Side-chain changes in a minibinder against an HNH nuclease domain

An aspartate sits in a loop of the target, an HNH nuclease domain-containing protein, with a glutamate and an isoleucine following it. Nearby helices complete the site with a mixture of aromatic, aliphatic and charged side chains. The binder is a helical miniprotein of 94 residues.

Target sequence: MDAALTRLVWQRAKGCCEYCQTPQAADEIAFQIDHVMARKHGGPTTVDNLCLSCFHCNSSKGSDIATLAPRTRRLVPLFNPRRQEWPRHFRWEGAYQVGRTQIGDATIVLLKINDPFRVDLRETLIEEGVFPPV

Starting binder: MEDLDIIKDLLKLYLDSPDVTVSDKIQLQQIFYQIYKVKRKMSVSDSPENKKKIKKDSKKLDKLLDKYFKENPNELNKKIKKEAKKAIKKLLKQ

In silico complex, binder last:
């Protein structure tokens, strides 16, 4: 992937994970440019199919593009940062990411966004005055 | 604070290893987050209340490191463990 595309993806995300909004500055594991639709599913390497994700969101998502919504057990797509607006599907309640939709709820569960150690980090960032990002 | 940075940097050498699993990386991420938490509190104040918080968080870091080293025994990690124990001992003494 060329350097211009890499710079665009990072700049567009403002150095934050596009799923959980954690800033790269708070994480020692380098964030990855991820395919929203995985390459093995035919996802292109283009600006419309790339996002910045933290290690945990990237590894938890893998190649998944859909999952079961926790309450309804219906198959729903995961949140798509290239097609959907983050605030439509999520909000912050303190250090917890809370879903507004079945897509939001399913994404939070699959990506394990509210695992205790991740919530604990976000609590620290909130005390520091640097989370959530504006 | 420099001691924690050295431990962090030594542990980061495993992130590029072909033998490191996703589970190992998640475990290391928890350790890195805990190091970040301790370092932030060390930069805030020298109050007795803050020192107690640093000790509590340092004990949690010690437990996370002990678990990691137990599950990942190798010669480099034996050396990193020695340095980690020195750093934790200093944090618990302040």
């Amino acid at each position: 992937m060329d350097a211009a595309l890499t710079r665009l993806v990072w700049q567009r995300a403002k150095g934050c994970c596009e799923y959980c909004q954690t800033p790269q500055a708070a994480d020692e594991i380098a964030f990855q440019i991820d395919h929203v639709m995985a390459r093995k599913h035919g996802g292109p390497t283009t600006v419309d199919n790339l996002c910045l994700s933290c290690f945990h969101c990237n590894s938890s998502k893998g190649s998944d593009i859909a999952t079961l919504a926790p309450r309804t057990r219906r198959l729903v797509p995961l949140f798509n940062p290239r097609r959907q607006e983050w605030p439509r599907h999520f909000r912050w309640e303190g250090a917890y990411q809370v879903g507004r939709t079945q897509i939001g709820d399913a994404t939070i569960v699959l990506l394990k966004i509210n695992d205790p150690f991740r919530v604990d980090l976000r609590e620290t960032l909130i005390e520091e005055g640097v989370f959530p990002p504006v | 604070m420099e001691d924690l940075d050295i431990i962090k940097d030594l542990l980061k050498l495993y992130l590029d290893s072909p033998d490191v699993t996703v589970s190992d990386k998640i475990q290391l991420q928890q350790i890195f987050y805990q190091i970040y938490k301790v370092k932030r509190k060390m930069s805030v104040s020298d109050s007795p209340e803050n020192k107690k918080k640093i000790k509590k968080d340092s004990k949690k870091l010690d437990k996370l490191l002990d678990k990691y080293f137990k599950e990942n025994p190798n010669e480099l990690n034996k050396k990193i463990k020695k340095e980690a124990k020195k750093a934790i001992k200093k944090l618990l003494k302040q």

All structures and effects on binding described here are computed, and none is measured. Each step makes one change to the baseline, meaning the best design so far, and is compared with it.

Step 1. Introduced into the binder's first helix, leucine 15 to arginine is a predicted setback for binding. Neither version settles reliably on the target, so contacts cannot explain it. Trading a hydrocarbon side chain for a charged one may spoil a nonpolar surface, and leucine stays.

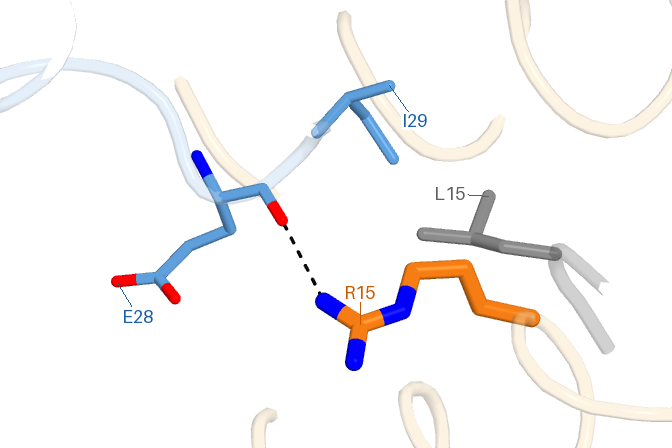
Leucine 15 to arginine, with the old side chain gray, the new one orange, and target residues Glu28 and Ile29 blue. Each close-up shows one of several predicted models, with close polar atoms joined by dashes; a bond that most other predictions lack is treated as absent in the text.

Step 2. In the calculations, lysine 60 to threonine appears to be neutral. The baseline's placement is uncertain, and the threonine, on the binder's third helix, finds no consistent partner on the target. With nothing evidently gained, the baseline keeps its lysine.

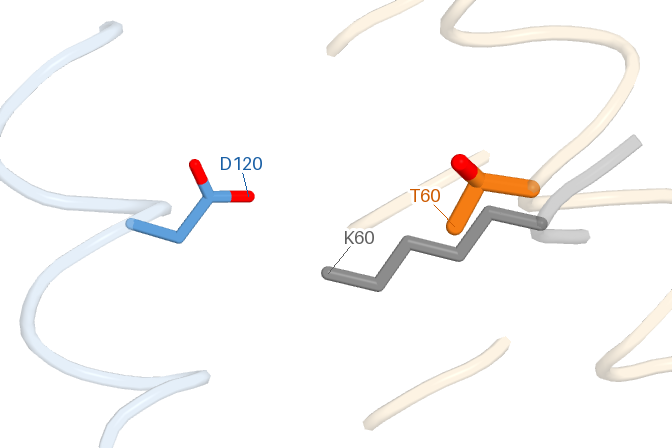
Lysine 60 to threonine, shown with target Asp120.

Step 3. With lysine 37 changed to glutamate, predicted binding is impaired. This reverses a charge on the binder's second helix, which could be unwelcome at a site with several acidic residues. That remains a guess, since neither complex is well defined, and the change is dropped.

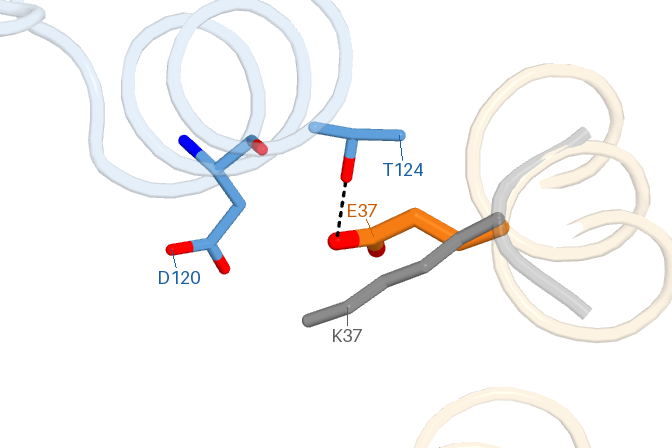
Lysine 37 to glutamate, with target Asp120 and Thr124.

Step 4. Changing glutamine 30 to leucine sets modelled binding back. A polar amide on the second helix becomes a branched hydrocarbon, but there is no trustworthy docking before or after to show why that matters. Glutamine is retained.

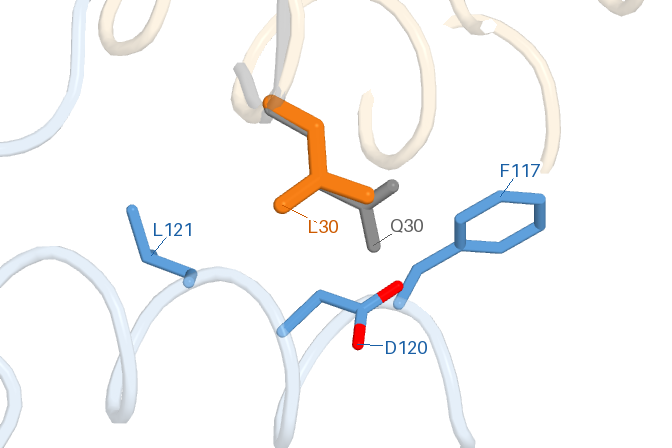
Glutamine 30 to leucine, with the old binder laid onto the new pose and target Phe117, Asp120 and Leu121 drawn.

Step 5. By prediction, glutamine 30 to arginine makes little difference. The binder's position on the target is still unresolved. Since arginine is tolerated where leucine is not, this spot may prefer a polar side chain, but the baseline stays as it is.

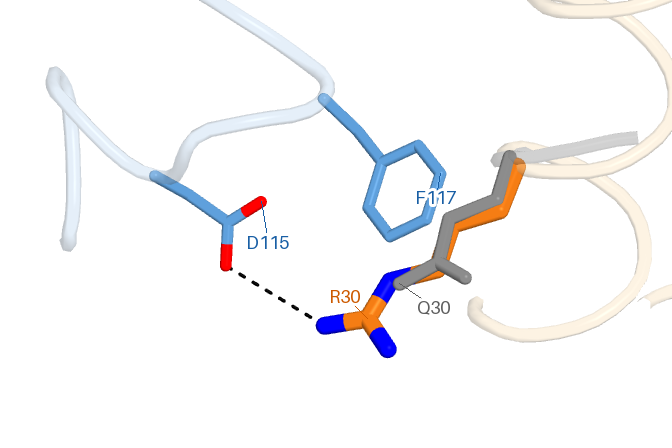
Glutamine 30 to arginine, with target Asp115 and Phe117.

Step 6. Under lysine 25 to glutamate, computed binding is weakened. As in step 3, a positive charge on the second helix turns negative, so repulsion from the acidic site is plausible. No dependable structure supports that reading, and the lysine remains.

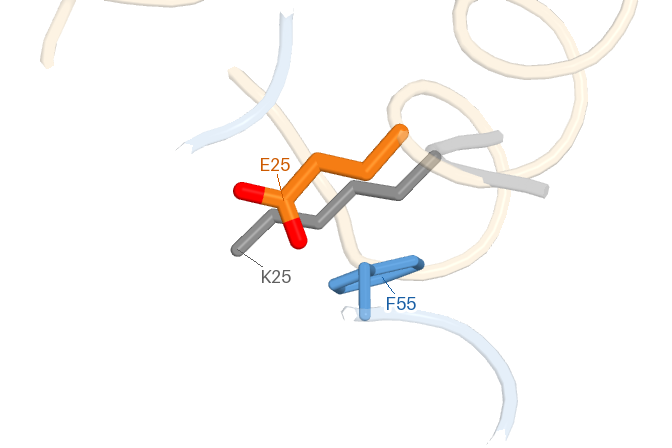
Lysine 25 to glutamate, shown with target Phe55.

Step 7. Placed in the second helix, glutamine 29 to tyrosine is a setback for predicted binding. The ring is bulkier and stiffer than the amide it replaces, though both complexes are too uncertain to point to a clash. The change is not kept.

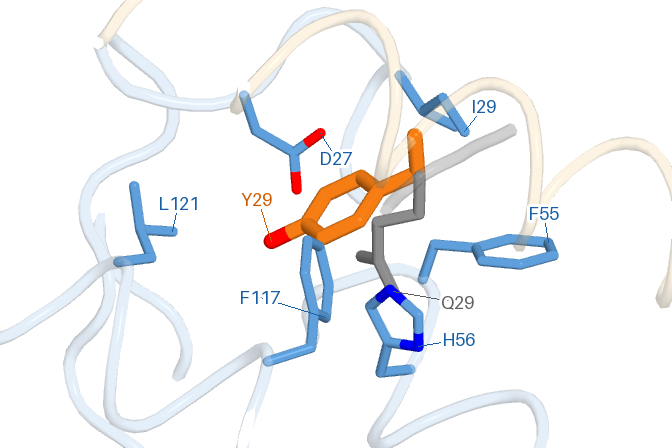
Glutamine 29 to tyrosine, with target residues including Asp27, Ile29, His56 and Phe117.

Step 8. In the calculations, arginine 40 to histidine appears to boost binding. The previously ill-defined complex now has a clear arrangement, with the binder's His40, late in the second helix, lying against target Thr124, Glu127 and Glu128. Arginine might seem the natural partner for two glutamates, so the compact ring probably offers a fit that matters more than charge. This becomes the baseline.

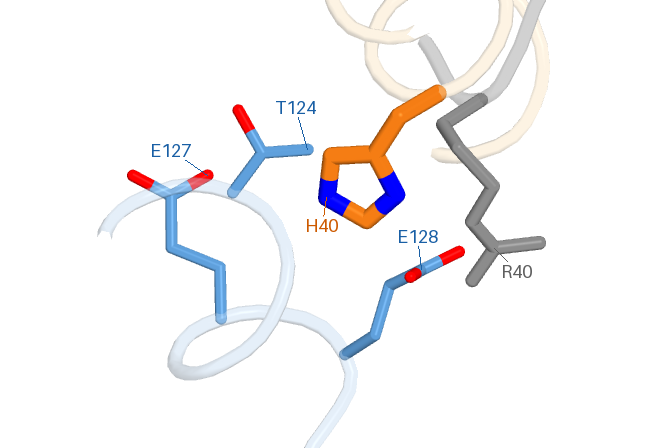
Arginine 40 to histidine, with target Thr124, Glu127 and Glu128.

Step 9. With phenylalanine 32 changed to proline, predicted binding is severely impaired. The binder's Phe32 rests against Glu28 in the target loop, whereas the variant has no reliable placement. Proline removes the ring and also lacks the backbone amide hydrogen a helix needs, so it may distort the second helix as well. Phenylalanine stays.

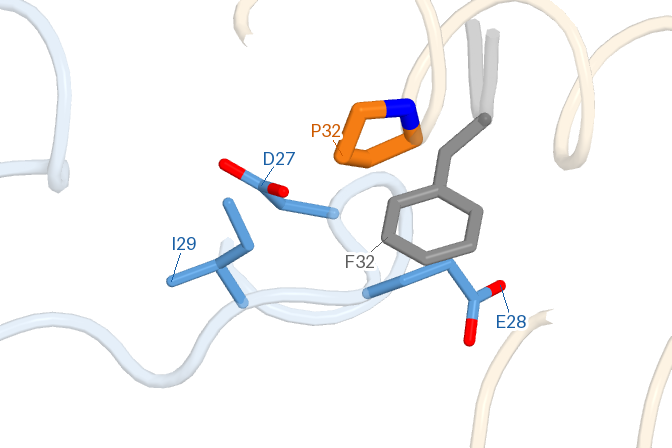
Phenylalanine 32 to proline, with target Asp27, Glu28 and Ile29.

Step 10. In this binder, lysine 60 to asparagine is a neutral change for modelled binding. The lysine forms a salt bridge with target Asp120, and the asparagine makes no lasting contact. That bridge therefore seems to contribute little, as is common for ion pairs exposed to water. The baseline is unchanged.

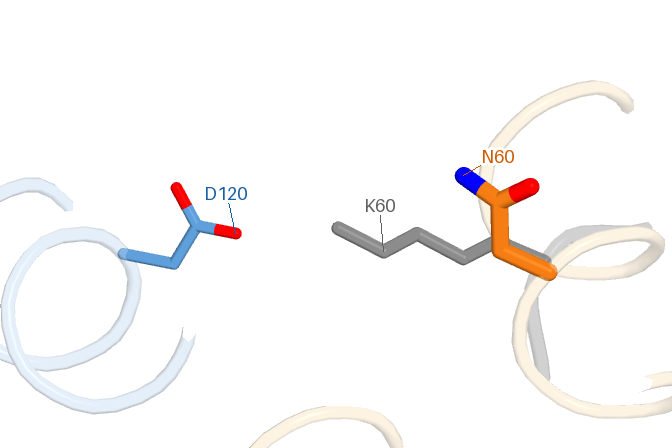
Lysine 60 to asparagine, shown with target Asp120.

Step 11. By prediction, tyrosine 33 to lysine compromises binding badly. The binder's Tyr33 hydrogen-bonds to the target's loop aspartate, Asp27, and nestles against it and target Phe117, Arg118 and Leu121. With lysine, the defined docking is lost. A flexible cation apparently cannot replace a ring that spans loop and helix, even with an acid nearby, so tyrosine is retained.

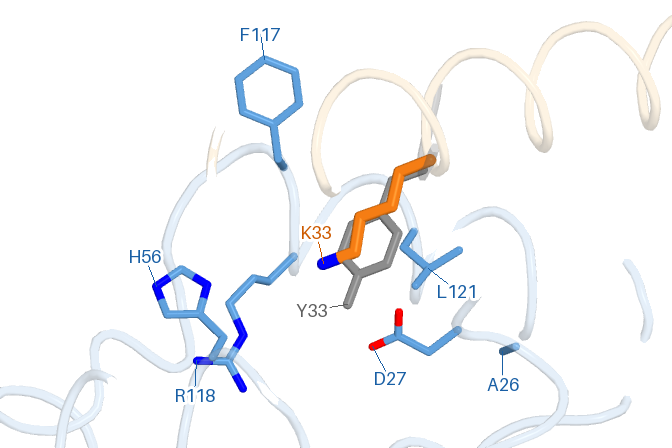
Tyrosine 33 to lysine, with target residues including Asp27, Phe117, Arg118 and Leu121.

Step 12. Under isoleucine 26 to phenylalanine, computed binding is greatly improved. The isoleucine, on the second helix, only grazes target Phe55 and His56, while the phenylalanine lies against both and reaches Ser59. A broad, flat ring likely suits this aromatic patch better. The binder's Lys12 stops packing against target Glu28, but any cost is outweighed, and the change is carried forward.

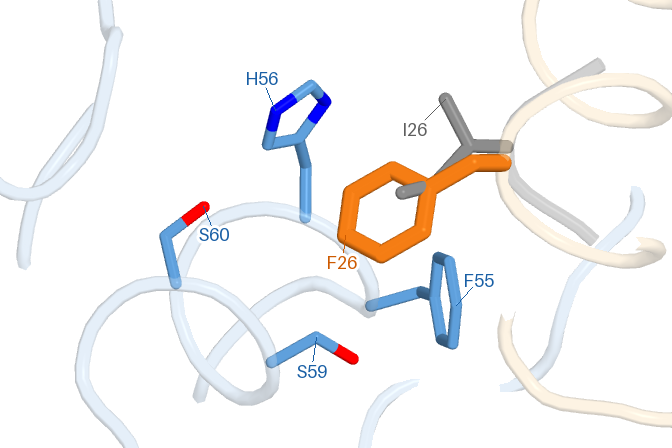
Isoleucine 26 to phenylalanine, with target Phe55, His56, Ser59 and Ser60.

Step 13. Introduced into the new baseline, leucine 15 to tyrosine is a large predicted setback. Both side chains touch target Ile29, but the variant loses the salt bridge between binder Lys12 and target Glu28. The larger ring may nudge the first helix off the loop. Together with the arginine result, this suggests a place for a modest nonpolar side chain, and leucine stays.

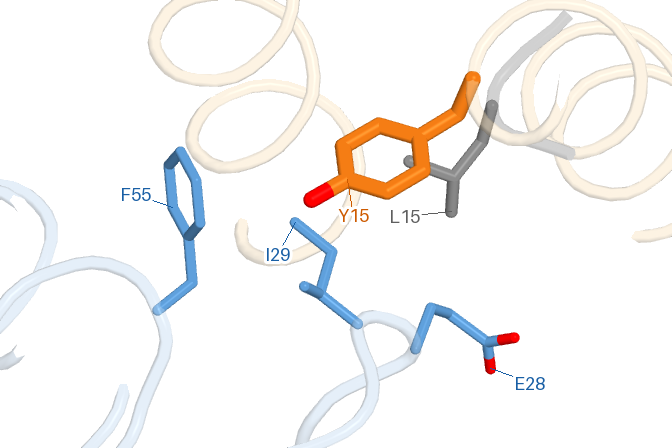
Leucine 15 to tyrosine, with target Glu28, Ile29 and Phe55.

Step 14. In the calculations, aspartate 9 to asparagine appears to strengthen binding. Neither residue, on the first helix, touches the target consistently, so contacts do not explain the gain. Removing a negative charge might ease longer-range repulsion from the acidic site. Asparagine joins the baseline.

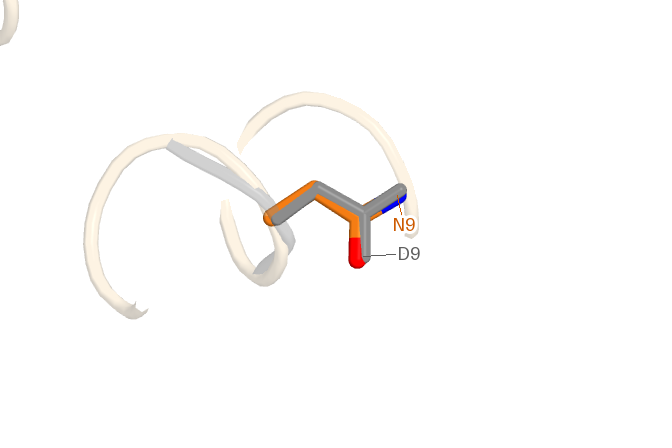
Aspartate 9 to asparagine, with no target residue close enough to be drawn.

Step 15. With phenylalanine 26 changed to asparagine, predicted binding is impaired. The amide gains a hydrogen bond to target His56 but gives up the ring's packing across Phe55, His56 and Ser59. The polar contact seems a poor exchange for that buried surface, and the change is dropped.

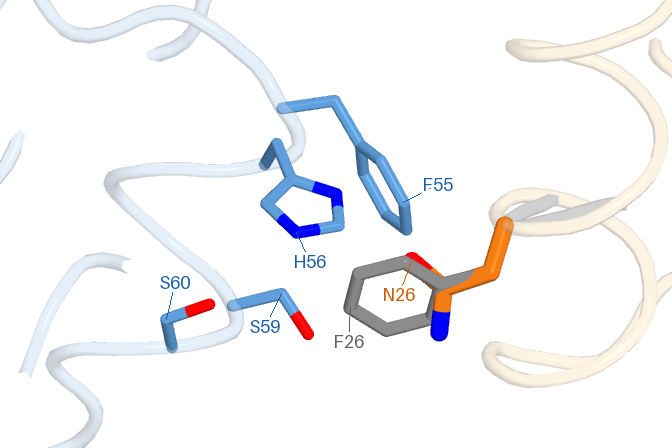
Phenylalanine 26 to asparagine, with target Phe55, His56, Ser59 and Ser60.

Step 16. Changing tyrosine 36 to lysine sets modelled binding back. From the second helix, the tyrosine covers target Ala26, Leu121, Thr124, Leu125 and Glu128, and hydrogen-bonds to that glutamate. Lysine still touches Ala26 and Leu121 and makes a salt bridge with Glu128, but leaves Thr124 and Leu125. The ion pair apparently does not repay the lost packing, so tyrosine remains.

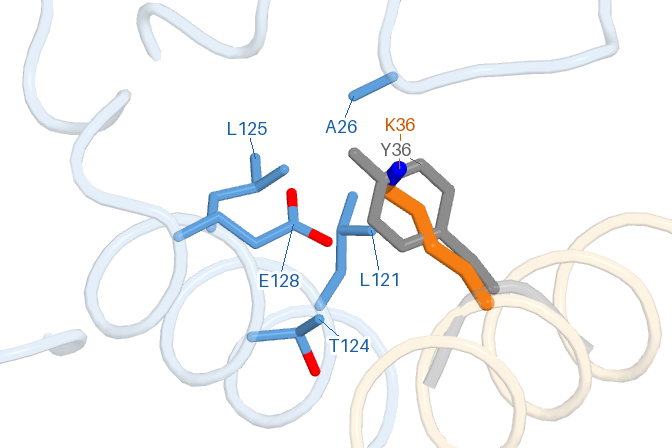
Tyrosine 36 to lysine, with target Ala26, Leu121, Thr124, Leu125 and Glu128.

Step 17. By prediction, glutamine 29 to arginine compromises binding severely. The glutamine hydrogen-bonds to target Asp27 and leans on Ile29. Arginine forms a salt bridge with Asp27, keeps Ile29 and extends to target Cys54, His56 and Phe117, but brings its positive charge close to target Arg118. The binder's Phe32 also loses touch with target Ile29. Repulsion may contribute, and crowding would fit the tyrosine result at this position too. Glutamine is kept.

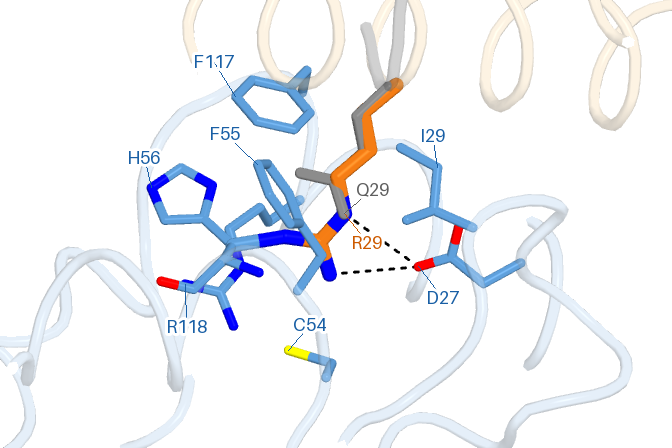
Glutamine 29 to arginine, with target residues including Asp27, Ile29, His56, Phe117 and Arg118.

Step 18. Under phenylalanine 26 to isoleucine, computed binding is weakened. Isoleucine holds on to target His56 but loses Phe55 and Ser59, and farther along the helix the binder's His40 loses its hydrogen bond to target Glu127. This again suggests that the patch favors a ring, and phenylalanine stays.

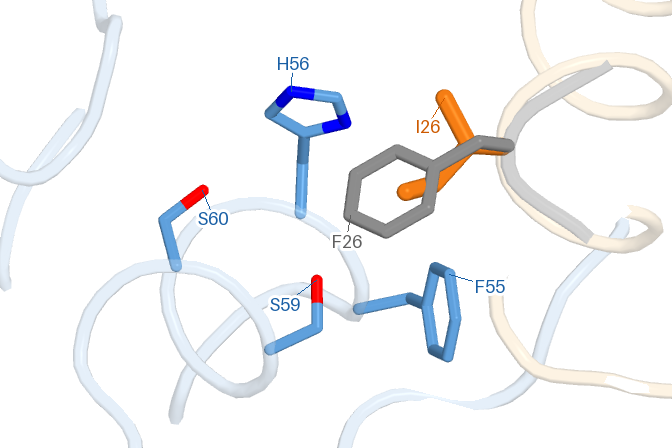
Phenylalanine 26 to isoleucine, with target Phe55, His56, Ser59 and Ser60.

The best design of the series is the baseline from step 14, combining arginine 40 to histidine, isoleucine 26 to phenylalanine and aspartate 9 to asparagine. Its predicted binding is far better than the starting binder's, and its modelled interface is well defined.

Final binder: MEDLDIIKNLLKLYLDSPDVTVSDKFQLQQIFYQIYKVKHKMSVSDSPENKKKIKKDSKKLDKLLDKYFKENPNELNKKIKKEAKKAIKKLLKQ

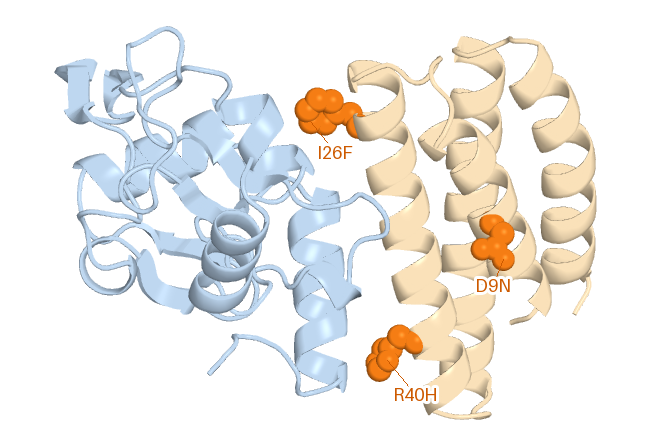
The whole final complex, with the target pale blue, the binder pale orange, and side chains that differ from the start as orange spheres.

Against this target, the predictions favor a row of rings along the binder's second helix. Binder Phe26 covers the target's Phe55 and His56 patch, and binder Phe32 rests on the loop. The binder's Tyr33 and Tyr36 combine packing around target Leu121 with hydrogen bonds to target Asp27 and Glu128, respectively, and histidine is preferred to arginine at binder position 40. Facing the loop, moderate size does best, with a neutral glutamine at binder position 29 and a nonpolar leucine at 15.

Around that core, the predictions favor lysine over glutamate at binder positions 25 and 37, which in the final complex meet target Phe55 and Asp120, respectively. They also favor asparagine over aspartate at binder position 9 and a polar side chain at 30, while 60 is tolerant. They argue against adding acids to the binding face, putting proline in the second helix, enlarging the side chains at 15 or 29, and giving up aromatic packing for a salt bridge or hydrogen bond.